Engineer: A valine with its backbone exposed along a strand edge marks the site on our target, a pentatricopeptide repeat-containing protein from the grass family, Poaceae.

The target sequence is: MVLERNTKCCLSAPAGATVFECLMEAGKLDEVYRLMWRMIDQGIVLDTISCSCIFEALCEAGRTADANQLRVFAKEKGFEADGETYCMLVQGFGRQGKRKEGKAVLDEMLDLGFIPNIASYNRLLGGLHK

The starting design, an 89-residue minibinder, is: MLEERLEELLEKMKELVEEGDSDNLEKFMDYFEEYVKVYRKLNGLSKKDKIYARIVYNSKKGYAIINFSFPGLPPEVLVFTRDPEEFLQ

Folding the sequences together gives this model.
């Protein structure tokens, strides 16, 4: 039997690259965005490492607005992002010169109680004003 | 009926993995999403019952692995492979 459905034989998480890692390596960010949107819509929560990689890839590609839309959609479905995700979005908007958007995300981060230390806060603010 | 549908979906997913075509990823994910819907029905769950999943898909080597769990239920592993002996070693 090639196909197996059991609970006793669990392959380790690093057994191979995730579907999202493969799509990102192929430069298929539109497919990454759509697939993640579909997963959120179906109530499927990806592991923290996969989520971090996706947000980072979108932000680095100048698609911070898309990454933020995924965060907002996930929040509507009951999934709150962690502080690292908020930091990535603020930095991404700062790199793109989108000060208003970055400030809104930073304010939301603080309102949720994700309070960075003073050095980190100054870096986030400094990035938005450049 | 629902159990039979789950098995049917697993067989369809296995066939896509065995073909080894990278263009099959979208169809594979379509079947997994349907699997989740049927799985929820079978277990009295809804979209409120979030599923945590890690999905590995490698068309070149002909395998896929899905680790998933619902809170409060045992984790499950779905393994699709063209060559099961590679996973025994």
């Amino acid at each position: 039997m090639v196909l197996e459905r059991n609970t006793k034989c669990c392959l380790s998480a690093p057994a191979g690259a995730t579907v999202f890692e493969c799509l990102m390596e192929a430069g298929k960010l539109d497919e990454v965005y759509r697939l993640m949107w579909r997963m959120i819509d179906q109530g499927i929560v990806l592991d923290t490492i996969s989520c971090s990689c996706i947000f980072e890839a979108l932000c680095e590609a100048g698609r911070t607005a898309d990454a933020n839309q995924l965060r907002v959609f996930a929040k509507e479905k009951g999934f709150e992002a962690d502080g690292e995700t908020y930091c990535m979005l603020v930095q991404g908007f700062g790199r793109q010169g989108k000060r208003k958007e970055g400030k809104a995300v930073l304010d939301e981060m603080l309102d949720l109680g994700f309070i960075p230390n003073i050095a980190s806060y100054n870096r986030l603010l400094g990035g938005l004003h450049k | 009926m629902l159990e039979e549908r789950l098995e049917e979906l697993l067989e369809k997913m296995k066939e896509l993995v065995e073909e080894g075509d990278s263009d099959n990823l979208e169809k594979f994910m379509d079947y997994f999403e349907e699997y989740v819907k049927v799985y929820r029905k079978l277990n009295g769950l809804s979209k409120k019952d979030k599923i945590y999943a890690r999905i590995v898909y490698n068309s070149k080597k002909g395998y896929a692995i899905i680790n998933f769990s619902f809170p409060g239920l045992p984790p499950e592993v779905l393994v699709f492979t063209r060559d099961p002996e590679e996973f025994l070693q």

How do they fit together?

Analyst: Every structure here is predicted, and every outcome is inferred from those structures rather than measured. The binder's first strand pairs with the target backbone at Gly43 and Val45, and farther along at Val19. Its second helix covers the target's Val19, Leu23, Leu35 and Met39 and forms salt bridges with Arg38. Its third strand lies along the target's N-terminal loop.

Engineer: What does Ala53→Tyr do in the binder's first strand?

Analyst: The variant ranks far worse. Ala53 makes a backbone hydrogen bond with target Val45, and with tyrosine the binder has no reliable predicted placement. Tyrosine has the same backbone groups, so the likely problem is fitting its ring between the proteins.

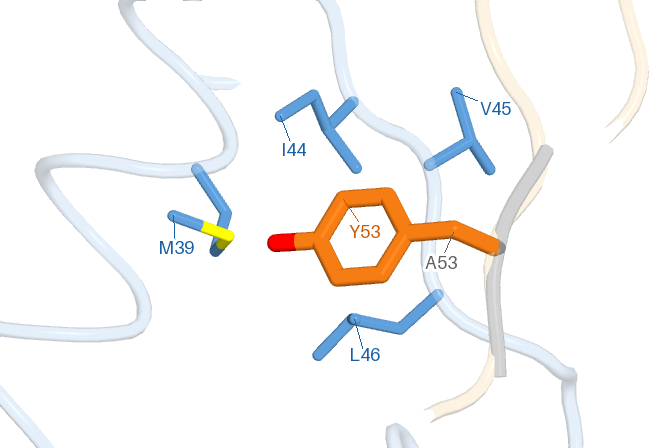
Ala53→Tyr is laid onto the earlier pose, with the old side chain gray, the new one orange, and target Met39, Ile44, Val45 and Leu46 blue. Throughout, dashed lines are the polar contacts of just the one model drawn; the text goes by what most predictions agree on, which may be fewer bonds.

Engineer: And Asn67→Glu, in the second strand?

Analyst: It ranks about the same. Asparagine grazes target Cys10, while glutamate grazes Leu11. The binder's first strand gains contact with target Asp47 and its Leu10 leaves target Arg5, with no net benefit, so the starting design stays.

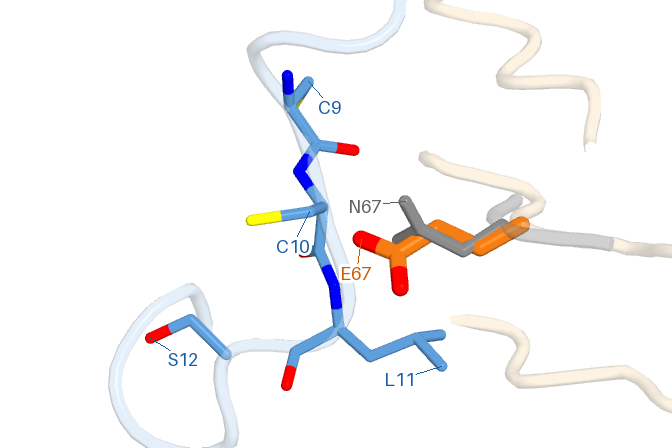
Asn67→Glu is shown beside target Cys9, Cys10, Leu11 and Ser12.

Engineer: How about Pro75→Glu, in a loop?

Analyst: The ranking hardly moves. Proline only brushes target Thr7, and glutamate finds no lasting partner, which suggests this position contributes little to the interface. The mutation is not kept.

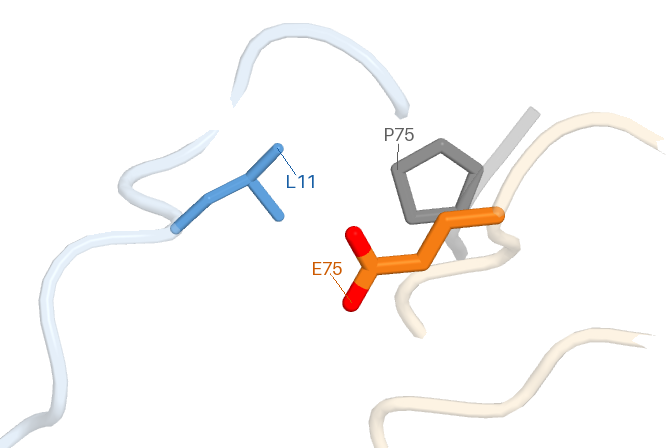
Pro75→Glu is shown with target Leu11.

Engineer: What happens with Ala53→Lys?

Analyst: That is a far poorer predicted binder than the start. The arrangement that pairs Ala53 with target Val45 gives way to an uncertain placement. Lysine is flexible, but it is long and would bring a charge near the target's nonpolar Met39 and Ile44. Either property could be responsible.

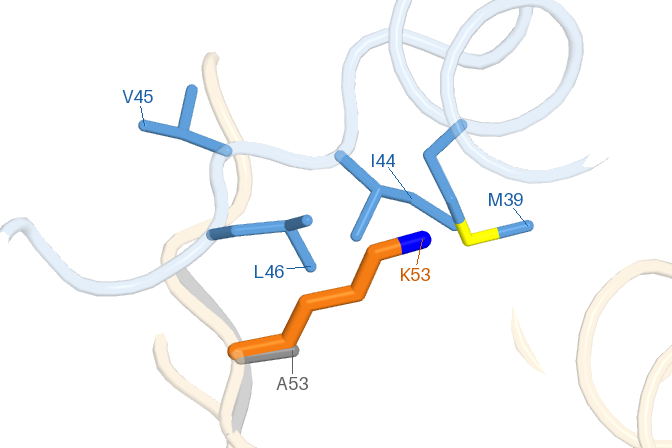
Ala53→Lys is overlaid on the earlier pose near target Met39, Ile44 and Val45.

Engineer: What about Arg40→Tyr, in the second helix?

Analyst: By the score it is far inferior. Arg40 donates a hydrogen bond to the backbone of target Gln42, and the tyrosine variant has no dependable docking geometry. A rigid ring probably cannot reproduce the reach and hydrogen bonding of arginine's tip.

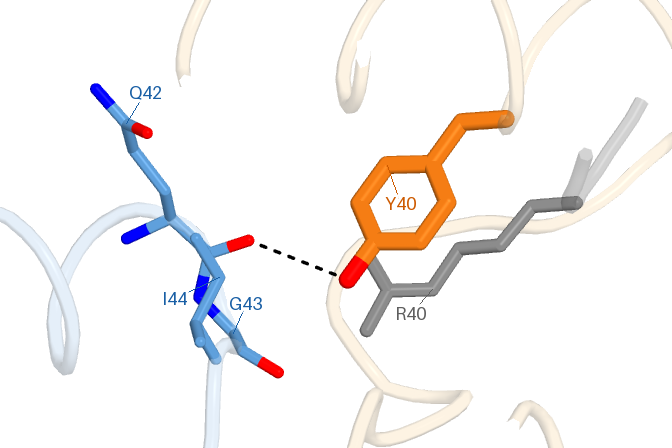
Arg40→Tyr is shown with target Gln42, Gly43 and Ile44.

Engineer: How does Ala53→Phe fare?

Analyst: It ranks far worse, and the pairing with target Val45 can no longer be modelled with confidence. Phenylalanine lacks tyrosine's hydroxyl and lysine's charge, so bulk is the simplest explanation for all three results.

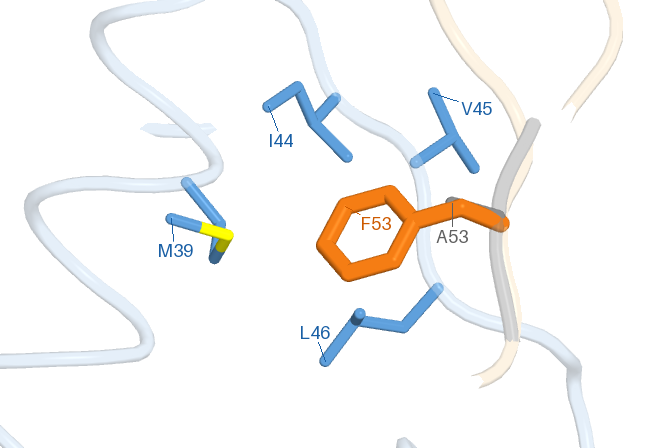
Ala53→Phe is overlaid on the earlier pose near target Met39, Ile44 and Val45.

Engineer: And Leu42→Ile, in the binder's second helix?

Analyst: It is level with the start and is not adopted. Neither side chain keeps in touch with the target. Some contacts with the target's N-terminal loop shift or vanish, including the backbone bond from binder Val79 to target Glu4, at no apparent cost.

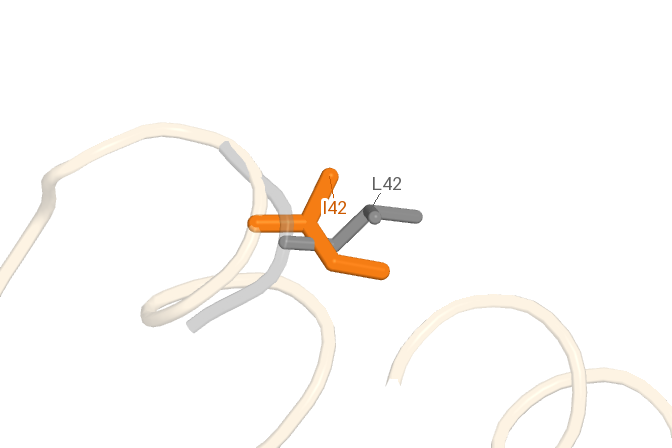
Leu42→Ile is shown with no target residue close enough to draw.

Engineer: What does Phe87→Ile do in the third helix?

Analyst: The variant ranks about the same. Phenylalanine rests against target Leu11, whereas the smaller isoleucine makes no lasting contact. Contacts with target Glu4 and Arg5 also drop away, suggesting that the ranking depends little on them. Phe87 stays.

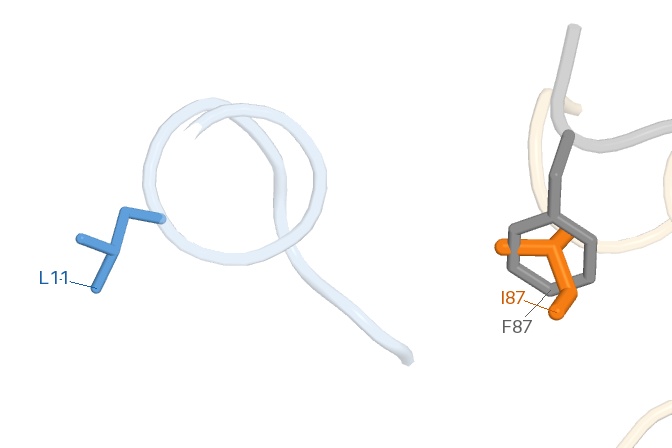
Phe87→Ile is shown beside target Leu11.

Engineer: How does Ala53→Val fare?

Analyst: It ranks better and becomes the best design so far. Valine keeps the backbone bond to target Val45, adds one to Asp47, and nestles against Ile44. Elsewhere, binder Glu33 gains a hydrogen bond to target Gln42, although binder Glu26 now sits near the like charge of target Glu31. Valine favors strands, and it plausibly fills a space too tight for lysine or a ring.

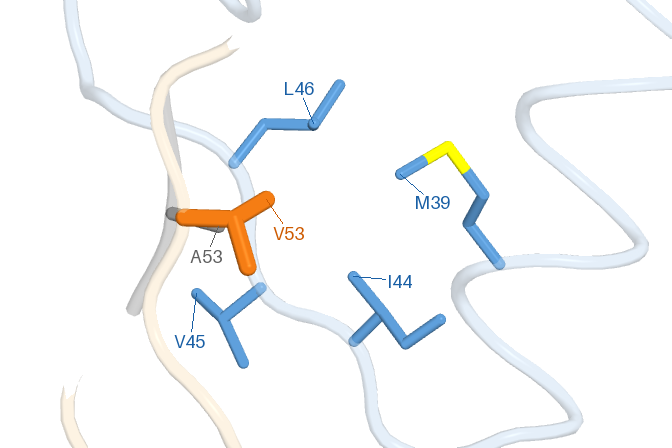
Ala53→Val is shown with target Met39, Ile44, Val45 and Leu46.

Engineer: With Val53 in place, what about Ile51→Pro in the same strand?

Analyst: The result is a far poorer predicted binder. Ile51 lies against target Ile44 and makes backbone hydrogen bonds with Gly43 and Val45. With proline, no trustworthy complex emerges. Proline has no amide hydrogen to donate and restricts the backbone, so it probably breaks the strand pairing.

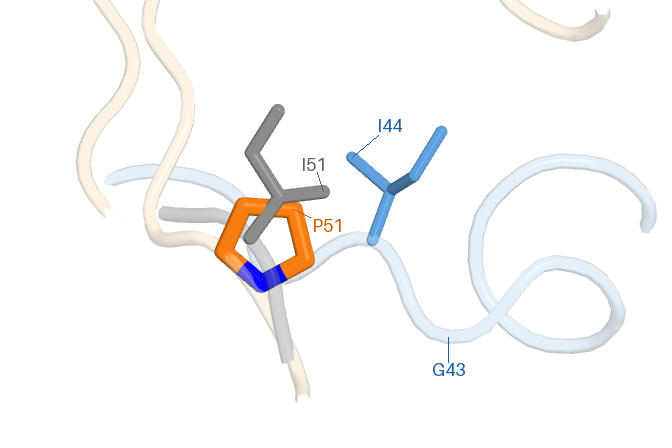
Ile51→Pro is shown beside target Gly43 and Ile44.

Engineer: And Lys50→Arg, in the loop just before that strand?

Analyst: It is superior by the score and is carried forward with Val53. Both side chains touch target Val45 and hydrogen-bond to the backbone of Lys77, but arginine trades contact with target Gly43 for Phe79. Its flat guanidinium group suits an aromatic neighbor, which may explain the gain even though binder Val53 loses its bond to target Asp47.

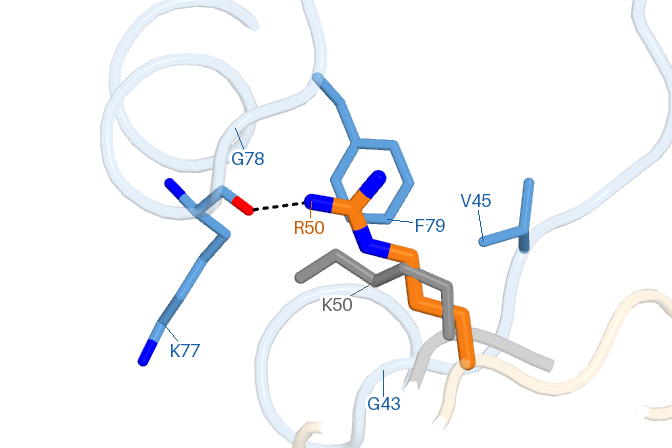
Lys50→Arg is shown with target Gly43, Val45, Lys77, Gly78 and Phe79.

Engineer: What does Leu25→Val do in the second helix?

Analyst: It ranks alongside the best design so far, so Leu25 stays. Leucine reaches target Val19 and Leu23, while the shorter valine reaches only Leu23. Binder Asp23 and Glu26 gain salt bridges to target Lys28, perhaps offsetting the lost packing.

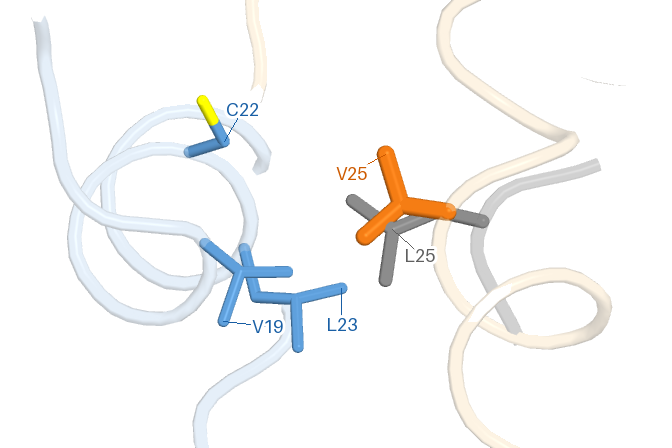
Leu25→Val is shown with target Val19, Cys22 and Leu23.

Engineer: What happens with Asn67→Glu now that Val53 and Arg50 are present?

Analyst: This time it ranks worse. Neither residue holds a contact with the target. Binder Val53 and Arg54 regain contacts with target Asp47, while binder Val77 leaves target Leu11. These shifts do not clearly explain the drop, but a mutation that is neutral in one design can evidently cost something in another.

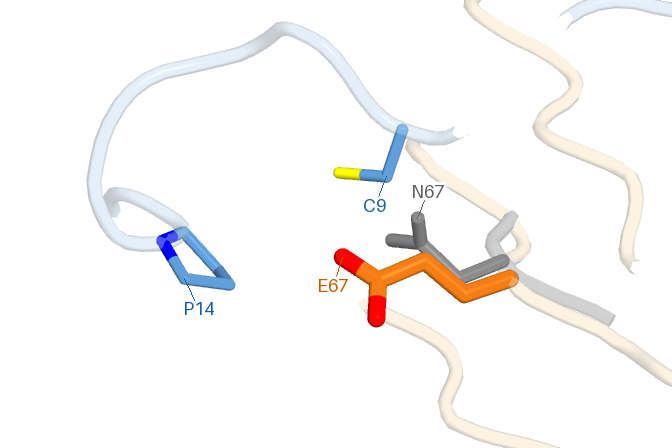
Asn67→Glu is shown with target Cys9 and Pro14.

Engineer: How about Ile51→Leu?

Analyst: The score finds little difference, and isoleucine is retained. Leucine preserves the backbone bonds to target Gly43 and Val45 and the packing against Ile44. Unlike proline, it offers an ordinary backbone along with a nonpolar side chain, which seems to be enough.

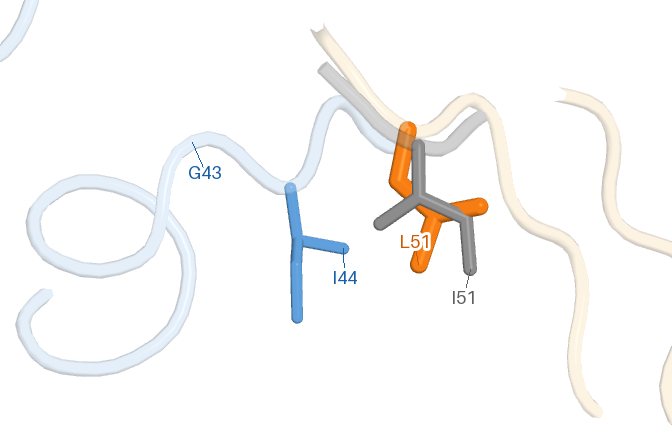
Ile51→Leu is shown beside target Gly43 and Ile44.

Engineer: And Thr81→Ser, in the third strand?

Analyst: It is a comparable predicted binder and is not kept. In the best design so far, Thr81 makes a backbone hydrogen bond with target Met1, which serine merely skims. Chain ends are often mobile, so a bond there may be worth little.

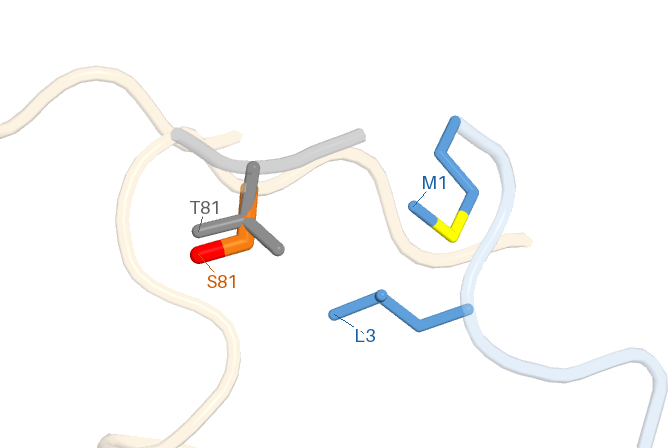
Thr81→Ser is shown with target Met1 and Leu3.

Engineer: What does Lys14→Trp do in the first helix?

Analyst: The ranking is essentially unchanged, and Lys14 remains. Either side chain leans on target Met1. The large indole ring finds no additional partner, so its extra nonpolar surface apparently goes unused.

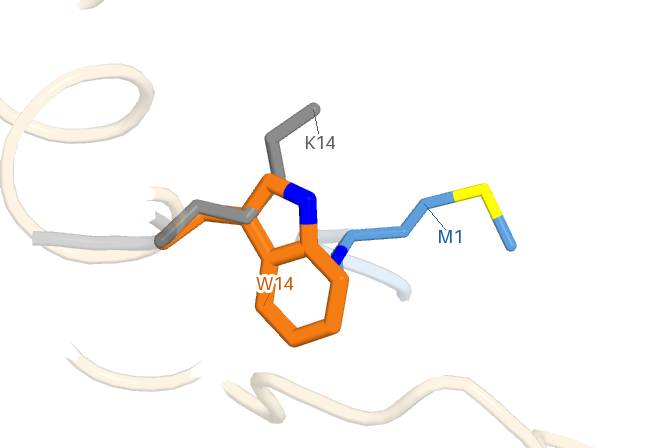
Lys14→Trp is shown beside target Met1.

Engineer: What about Glu26→Leu, in the second helix?

Analyst: That gives a better predicted binder, and Leu26 joins Val53 and Arg50. Glutamate sits close to the negatively charged target Glu31, whereas leucine fits against target Leu23, Lys28 and Glu31. Binder Ser22 and Asp23 also engage target Lys28, the latter through a salt bridge, and binder Val53 recovers its bond to target Asp47. Relief of repulsion and added packing may both contribute, since even charged side chains have nonpolar stems.

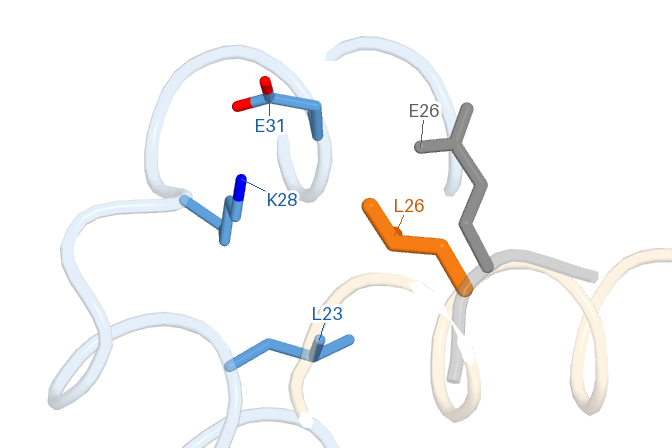
Glu26→Leu is shown with target Leu23, Lys28 and Glu31.

Engineer: How does Ile51→Val fare on that design?

Analyst: It ranks about equally, so Ile51 stays. Valine keeps the backbone bonds to target Gly43 and Val45 and still meets Ile44. Together with the leucine and proline variants, this suggests that intact pairing matters more here than exact side-chain shape.

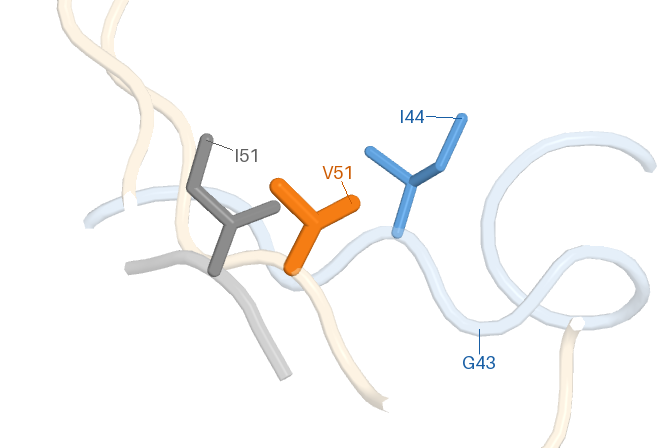
Ile51→Val is shown beside target Gly43 and Ile44.

Engineer: And Gln89→Asn, at the binder's C-terminus?

Analyst: It is neither superior nor inferior by the score, and is not adopted. Neither amide has a persistent target partner. Binder Arg50 loses contact with target Phe79 and binder Val77 with target Leu11, which cautions against crediting arginine's earlier gain to Phe79 alone.

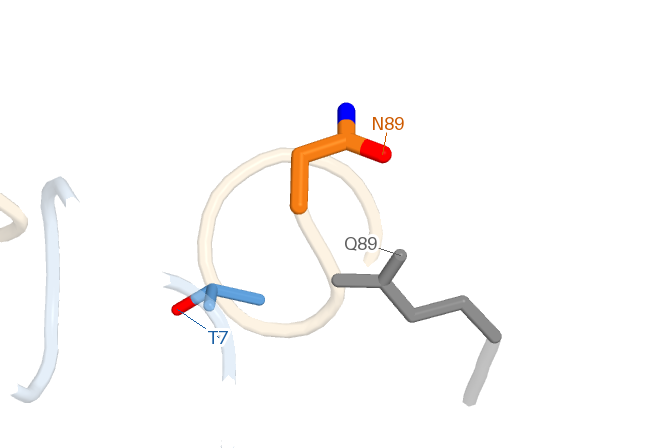
Gln89→Asn is shown near target Thr7, with the old binder laid onto the new pose.

Engineer: Which design is best overall?

Analyst: The one carrying Glu26→Leu, Lys50→Arg and Ala53→Val. It ranks far better than the start, and its interface is predicted with confidence.

Its sequence is: MLEERLEELLEKMKELVEEGDSDNLLKFMDYFEEYVKVYRKLNGLSKKDRIYVRIVYNSKKGYAIINFSFPGLPPEVLVFTRDPEEFLQ

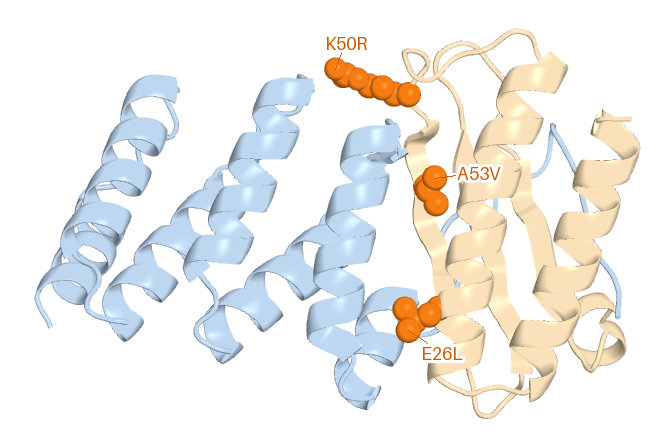
The whole final complex is shown with the target pale blue, the binder pale orange, and the changed side chains Leu26, Arg50 and Val53 as orange spheres.

Engineer: What does this target want from a binder?

Analyst: The predictions favor a binder strand paired with the target backbone at Gly43, Val45 and Asp47, with nonpolar side chains against target Ile44. Binder position 51 accepts isoleucine, leucine or valine, while position 53 does best with compact, branched valine. Nearby, they favor arginine at binder positions 40 and 50, reaching the target backbone at Gln42 and Lys77 respectively.

Along the second helix, the favored design puts nonpolar Leu25, Leu26 and Met29 over the target surface around Val19, Leu23 and Leu35. Acidic binder residues flank that patch, with Asp23 meeting target Lys28, and Asp30 and Glu33 meeting target Arg38. The mutations near the target's N-terminal loop bring no predicted gain.

On the binder, the predictions argue against aromatic rings or lysine at 53, proline at 51 and tyrosine at 40. They also disfavor a negative charge at 26, beside target Glu31, and glutamate at 67 once Val53 and Arg50 are in place.